Client: My starting design is a nanobody against a bacterial YCII-related domain-containing protein.

Target: MRVMVLVKATTESEAESAPPEWTAEMMQAMGRFNDDLREAGILLAAEGLQPSRHGKRVAFDGADRTVIDGPFAQTSELVAGYWLWEVRDMDEAVAWVKRCPNPMPVPSEIEIRPLYERRASD

Nanobody: EVQLVESGGGLVQPGGSLRLSCVGSGRILSNFPMGWYRQAPGQEPEFLARILSDGGTKYADSVKGRFTISRDLAKSTVYLQMDYLKPEDTAVYYCNAEYGFPIASAWGQGTQVTVSS

Predicted complex (target, then binder):
Amino acid sequence: MRVMVLVKATTESEAESAPPEWTAEMMQAMGRFNDDLREAGILLAAEGLQPSRHGKRVAFDGADRTVIDGPFAQTSELVAGYWLWEVRDMDEAVAWVKRCPNPMPVPSEIEIRPLYERRASD
Amino acid sequence: EVQLVESGGGLVQPGGSLRLSCVGSGRILSNFPMGWYRQAPGQEPEFLARILSDGGTKYADSVKGRFTISRDLAKSTVYLQMDYLKPEDTAVYYCNAEYGFPIASAWGQGTQVTVSS
């Protein structure tokens, strides 16, 4: 099954304010974690995202299309980065995420969301 | 932001050697995993080697024992020493930095390596 693995944003990721020494240690540990995913054949895709101040939303209301510039509110609902994984089940995905170094210098969350899978027929 | 410039490619005979260089700018390269990939025309990119900030290395099985990744932090430079080159090693070689999380990549423009007599 495929899952999106979503790194939830924090005030620190939105401001790009993590301490340099902490960042270096996190990047080392993250690099090893990503290599483990590659060796296991789990990693399908991954990207980091810029802070929401670089983003735009297009609001849909009837025929209206309104452009809203970032930054956006509700920081913990924003996404700072993602992976796409091929795993057996959600328990395997949870087990892998537990091995992930914390990507933030503060308490944070990683959300795991299953994809809709293609069906041969109904 | 990270900018990468590769150099050291060229034409070499089978059995020969080349050393590729990748000079980084922007953030200190010691903070990011650095790597080398190659792509032949009509092929998917192939991972070759990676060096982590602590000096740990990974190699693809296809080049293990022939290629060596190293770096000079004072010069913000990563090297790929390629020995015992074969015609199958002909490709454009790219330097890569993983500077974001979980992965955000900076890529150089590439340097051509051609192994032919």

How does it sit?

Consultant: Numbering each chain sequentially, CDR1 and CDR2 lie along a target helix. Binder F32 touches target M27, S53 and D54 hydrogen-bond to Q28, and L52 rests on G31 and R32. Binder R50, D54, K58 and E98 form salt bridges with target D35, R32, E39 and R38, respectively. In CDR3, F101, P102 and I103 reach the target's strands. All structures and binding changes here are computed predictions, not measurements.

Client: With that design as the template, what does S53->R + D54->G do in CDR2?

Consultant: It is predicted to impair binding severely, and no reliable pose emerges. Both original residues hydrogen-bond to target Q28, and D54 pairs with target R32. Glycine has no side chain for either job, while arginine brings positive charge toward R32. Either could be responsible.

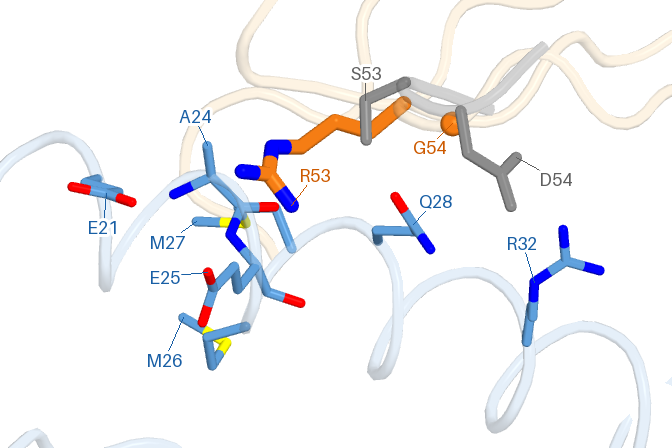
S53->R + D54->G overlaid on the earlier pose near target Q28 and R32, with old side chains gray, new ones orange and target residues blue. Dashes in these pictures mark polar contacts in a single prediction; some don't hold up in repeat predictions, and the text doesn't count them.

Client: What about F101->Y + I103->L in CDR3?

Consultant: The modelled interface deteriorates, and the binder's placement becomes uncertain. F101 sits among the target's nonpolar V7, M26, A80, P103 and M104, where a hydroxyl might lack a partner. Binder I103 lies against target N34 and A46, and leucine branches differently. Their effects cannot be separated.

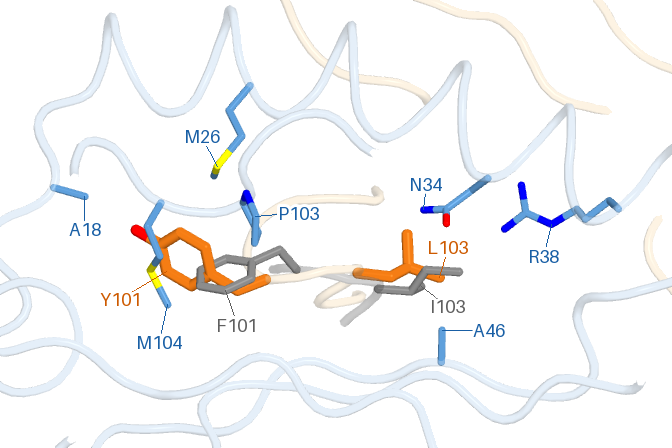
F101->Y + I103->L beside target M26, N34, A46 and M104.

Client: And S53->P alone?

Consultant: This is predicted to improve binding. Serine's hydrogen bond to target Q28 gives way to a proline ring nestled against A24, M27 and Q28, and binder D54 gains a backbone hydrogen bond with Q28. Proline probably both covers the helix and steadies the loop. This variant becomes the template.

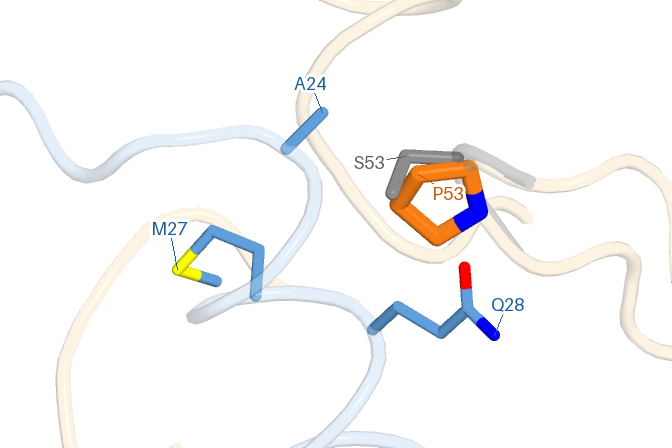
S53->P with target A24, M27 and Q28.

Client: How does N31->L fare in CDR1?

Consultant: It is predicted to stabilize the complex, so it carries forward. Asparagine only grazes target A24 and M27, whereas leucine settles on A24, plausibly a better match for that nonpolar surface. Other contacts shift too: binder F101 trades target W22 and M30 for A80 and M104, and P53 loses M27.

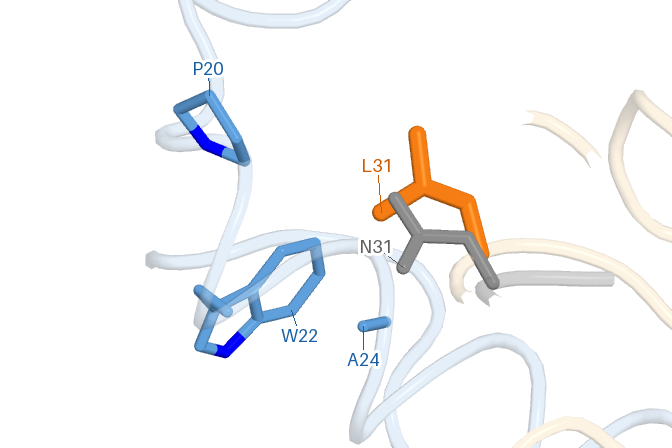
N31->L with target P20, W22 and A24.

Client: What happens with D54->Q + F101->M?

Consultant: The modelled interface improves greatly, and both replacements join the template. Glutamine gives up aspartate's side-chain hydrogen bond to target Q28, keeps the backbone one and the packing, and reaches E25. A neutral residue may be more comfortable beside that acid. Methionine retains target V7, M26, P103 and M104 but loses A80. Meanwhile, binder G55 gains a backbone hydrogen bond with Q28, P53 regains M27, and L31 meets target P20. This variant alone cannot apportion the credit.

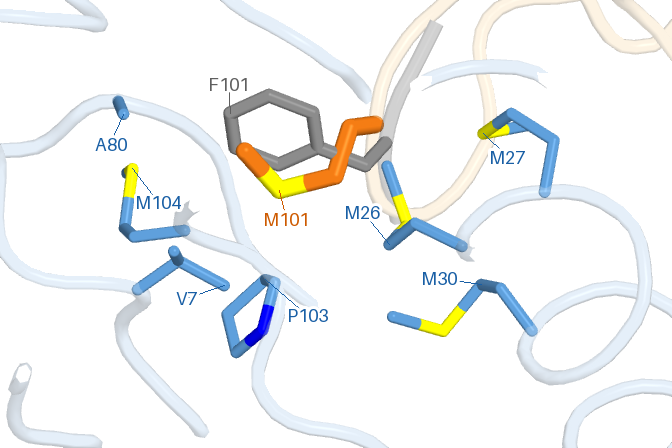
F101->M with target V7, M26, A80, P103 and M104.

Client: What does F32->E do?

Consultant: It is predicted to diminish binding sharply, leaving no trustworthy pose. The phenylalanine covers target T23 and M27. Glutamate likely fails because it puts a charge against a methionine that needs nonpolar cover.

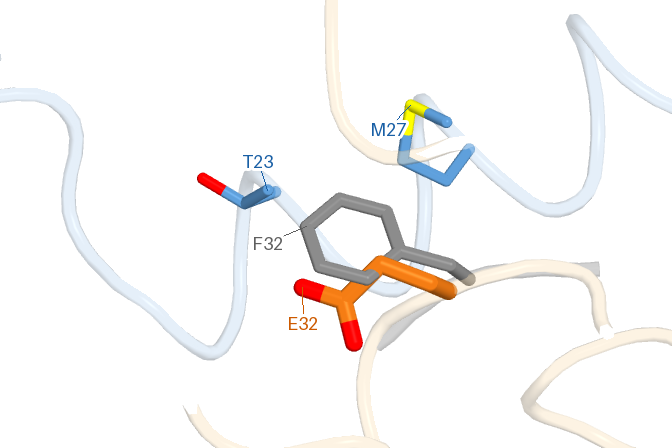
F32->E with target T23 and M27.

Client: And G100->D, in CDR3?

Consultant: The complex is predicted to be strongly destabilized, with no dependable placement. Glycine hardly touches target M27, so lost contacts do not explain this. The loop may need glycine's backbone freedom, or lack room for a charged side chain.

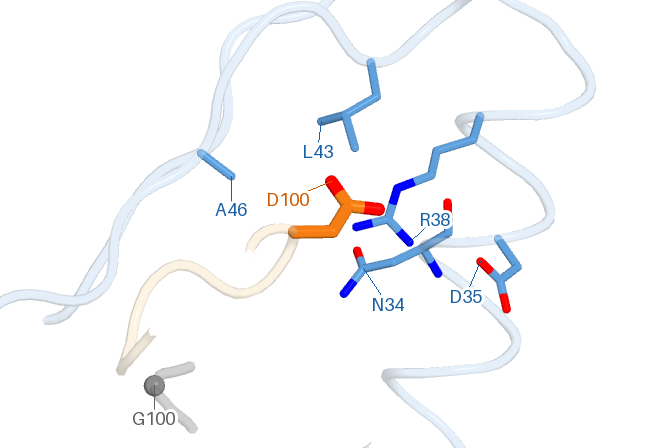
G100->D overlaid on the earlier pose near target N34, D35 and R38.

Client: How about E98->Y?

Consultant: Binding is predicted to be badly impaired, and the pose is unresolved. Binder E98 forms a salt bridge with target R38, which neutral, bulky tyrosine cannot reproduce. That pairing may matter all the more because the binder's positive R50 also lies near R38.

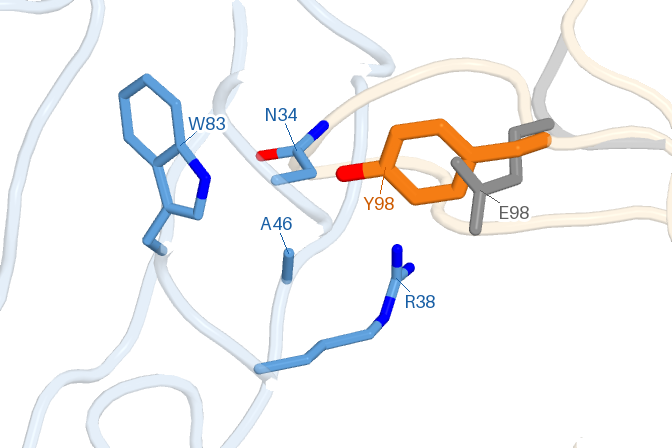
E98->Y overlaid on the earlier pose near target N34 and R38.

Client: What comes of S30->H in CDR1?

Consultant: Predicted binding is essentially unchanged, so the template keeps serine. Both residues merely brush target A24, suggesting that this position is too peripheral for the extra bulk to count.

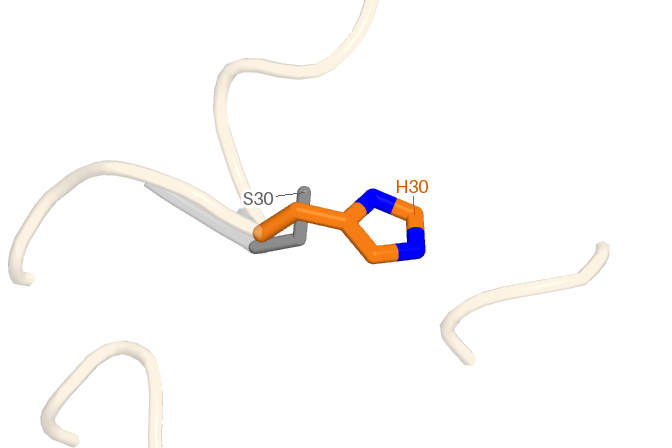
S30->H, with no target residue close enough to be drawn.

Client: And F32->Y?

Consultant: The modelled interface holds about level, and phenylalanine stays. Tyrosine still covers target M27, although the T23 contact drops out. Set beside the glutamate variant, this suggests that an aromatic ring on M27 is what matters, with a hydroxyl tolerated.

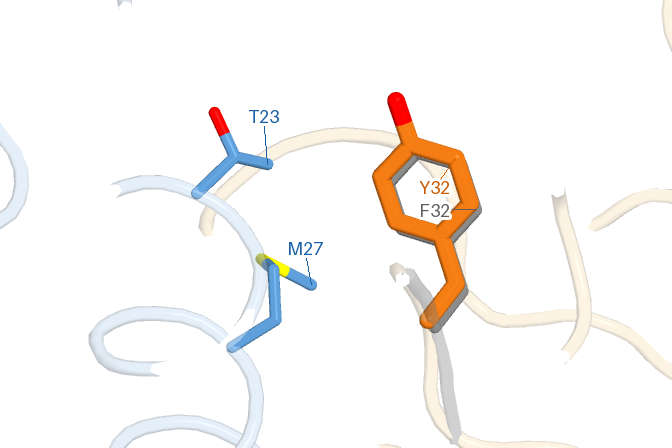
F32->Y with target T23 and M27.

Client: What does L31->I + P102->Q give?

Consultant: A large predicted loss of binding, without a credible pose. Binder L31 touches target P20, while P102 lies against target G81, Y82 and W83 and makes a backbone hydrogen bond with N34. Swapping that compact, rigid ring for flexible, polar glutamine is the more drastic change, but isoleucine could contribute too.

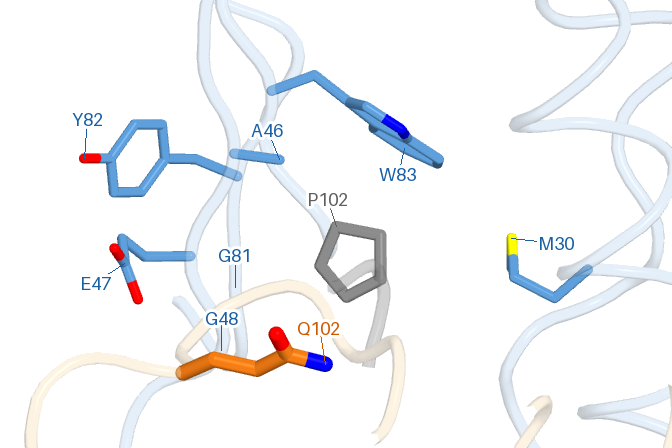
P102->Q overlaid on the earlier pose near target G81, Y82 and W83.

Client: How does P33->L turn out?

Consultant: The modelled interface deteriorates markedly. Leucine keeps proline's contact with target M27 and adds G31. Around it, binder P53 gains target A24 and K58 gains a salt bridge with D35, but F32, R50 and L52 lose their packing on target M27, D35 and G31, respectively. The larger side chain seems to displace its neighbors, so more contact at one position need not help the whole.

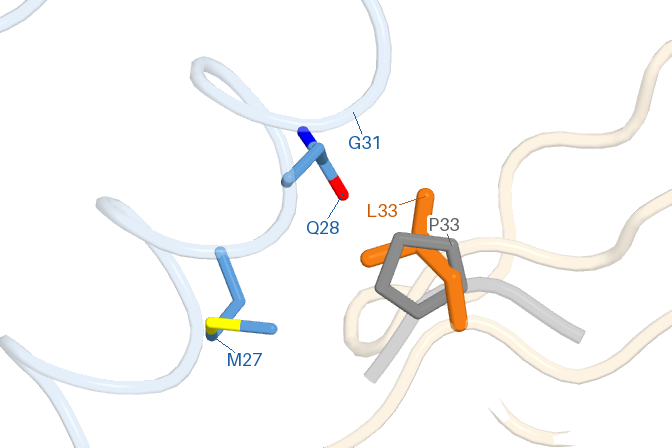
P33->L with target M27, Q28 and G31.

Client: What about reverting with M101->F?

Consultant: Predicted binding barely moves, and the template retains methionine. Phenylalanine touches the same target V7, M26, P103 and M104, plus A80, so this pocket appears to accept either large hydrophobic residue. That points to D54->Q as the likely source of the earlier paired gain.

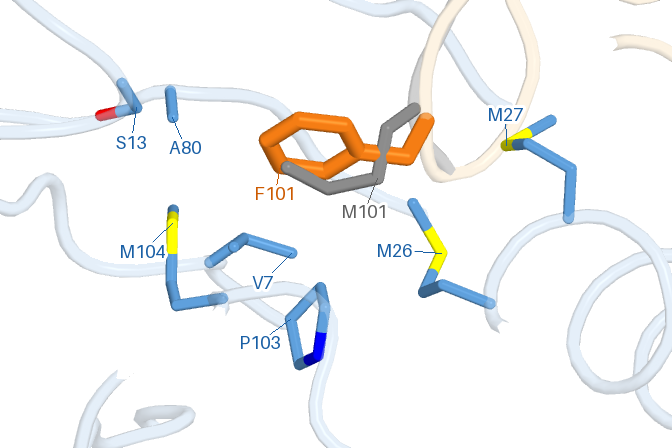
M101->F with target V7, M26, A80, P103 and M104.

Client: And P102->Y?

Consultant: It is predicted to destabilize the complex severely, and no convincing pose is found. Tyrosine is probably too large for proline's place against target G81, Y82 and W83. Like glutamine, it also removes the backbone constraint that may position the hydrogen bond to target N34.

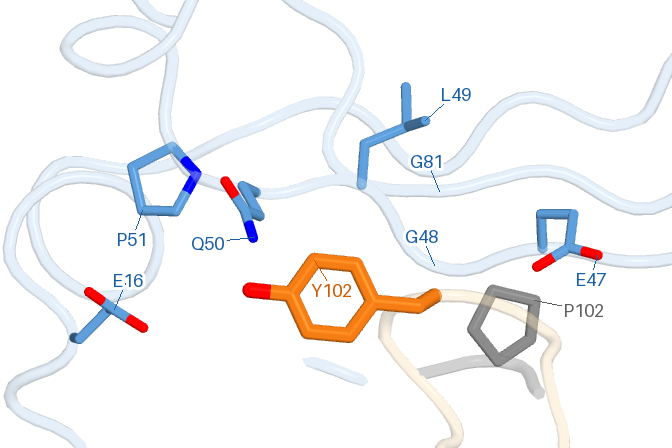
P102->Y overlaid on the earlier pose near target E47, G48 and G81.

Client: What does K58->D do?

Consultant: Binding is predicted to diminish steeply, with the placement left in doubt. Binder K58 lies along target D35 and forms a salt bridge with E39. Aspartate presumably turns attraction into repulsion from both acids.

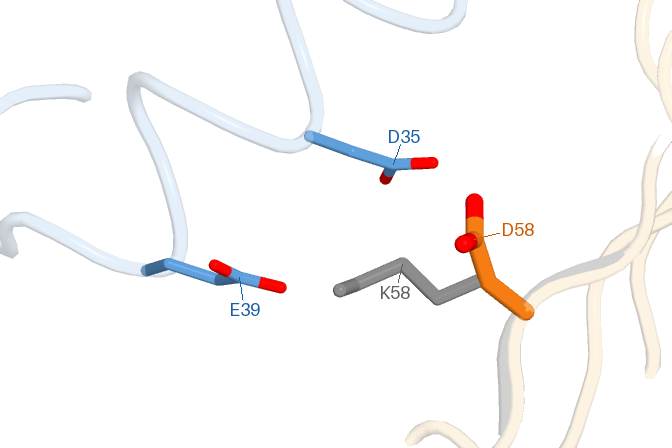
K58->D overlaid on the earlier pose near target D35 and E39.

Client: How does P53->S + I103->L compare?

Consultant: The modelled interface deteriorates substantially. Serine hydrogen-bonds to the backbone of target A24 and Q28, but proline's packing on M27 and Q28 disappears, as does binder G55's bond to Q28. Leucine preserves isoleucine's contacts with target N34 and A46 and its backbone bonds to E47 and G48, while binder P102 gains V7 and M30. Losing proline is a plausible cause, given its earlier benefit, but leucine appears in both this and another unfavorable pair and cannot be cleared.

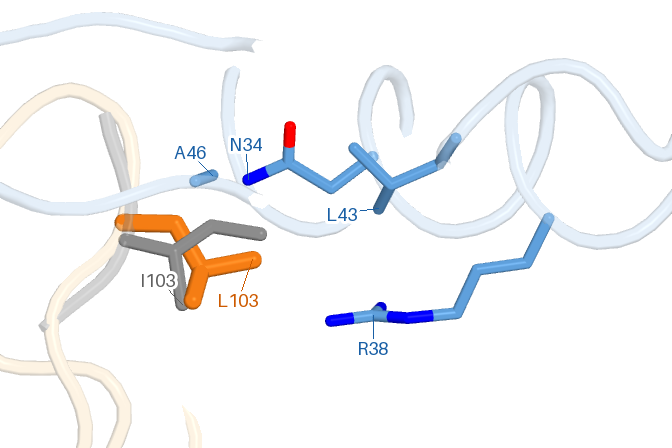
I103->L with target N34, R38, L43 and A46.

Client: And P53->W + Q54->L?

Consultant: This is predicted to impair binding heavily, and the pose cannot be pinned down. Tryptophan may be too bulky for proline's seat on target M27 and Q28, and leucine removes a polar group beside target E25 and Q28. Their shares of the loss are unknown.

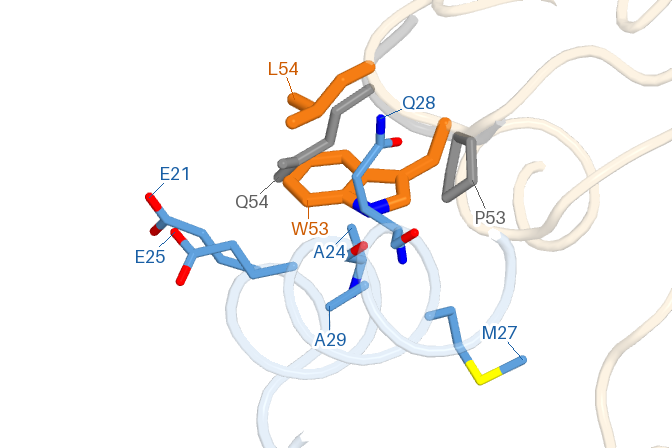
P53->W + Q54->L overlaid on the earlier pose near target E25, M27 and Q28.

Client: Which design comes out best overall?

Consultant: The template carrying N31->L + S53->P + D54->Q + F101->M. It is predicted to boost binding greatly over the start, with a confidently modelled interface.

Its sequence: EVQLVESGGGLVQPGGSLRLSCVGSGRILSLFPMGWYRQAPGQEPEFLARILPQGGTKYADSVKGRFTISRDLAKSTVYLQMDYLKPEDTAVYYCNAEYGMPIASAWGQGTQVTVSS

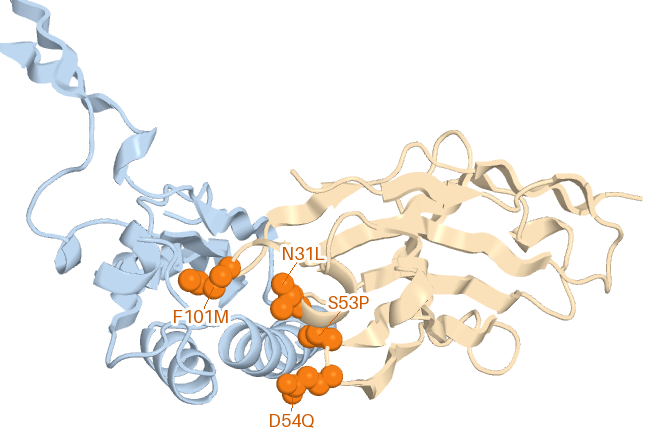
The whole final complex, with the target pale blue, the binder pale orange and side chains that differ from the start as orange spheres.

Client: So what does this target want from a binder?

Consultant: Along the target's P20 to Q28 stretch, the predictions favor close, mostly nonpolar cover: leucine at binder position 31, an aromatic ring at 32, and prolines at 33 and 53. Neutral, polar glutamine appears to suit 54, where the loop makes backbone hydrogen bonds with target Q28.

Farther along the helix, they favor complementary charges, with binder K58 facing target E39 and E98 facing R38. Binder R50 also pairs with target D35, though no variant tests it.

In CDR3, they favor glycine at 100, methionine or phenylalanine at 101 for the hydrophobic pocket, and proline at 102 against the target's strands. Isoleucine is the safer choice at 103, whose backbone bonds to target E47 and G48.

They argue against acids at binder 32, 58 or 100, losing the acid at 98, and extra bulk at 33, 102 and probably 53.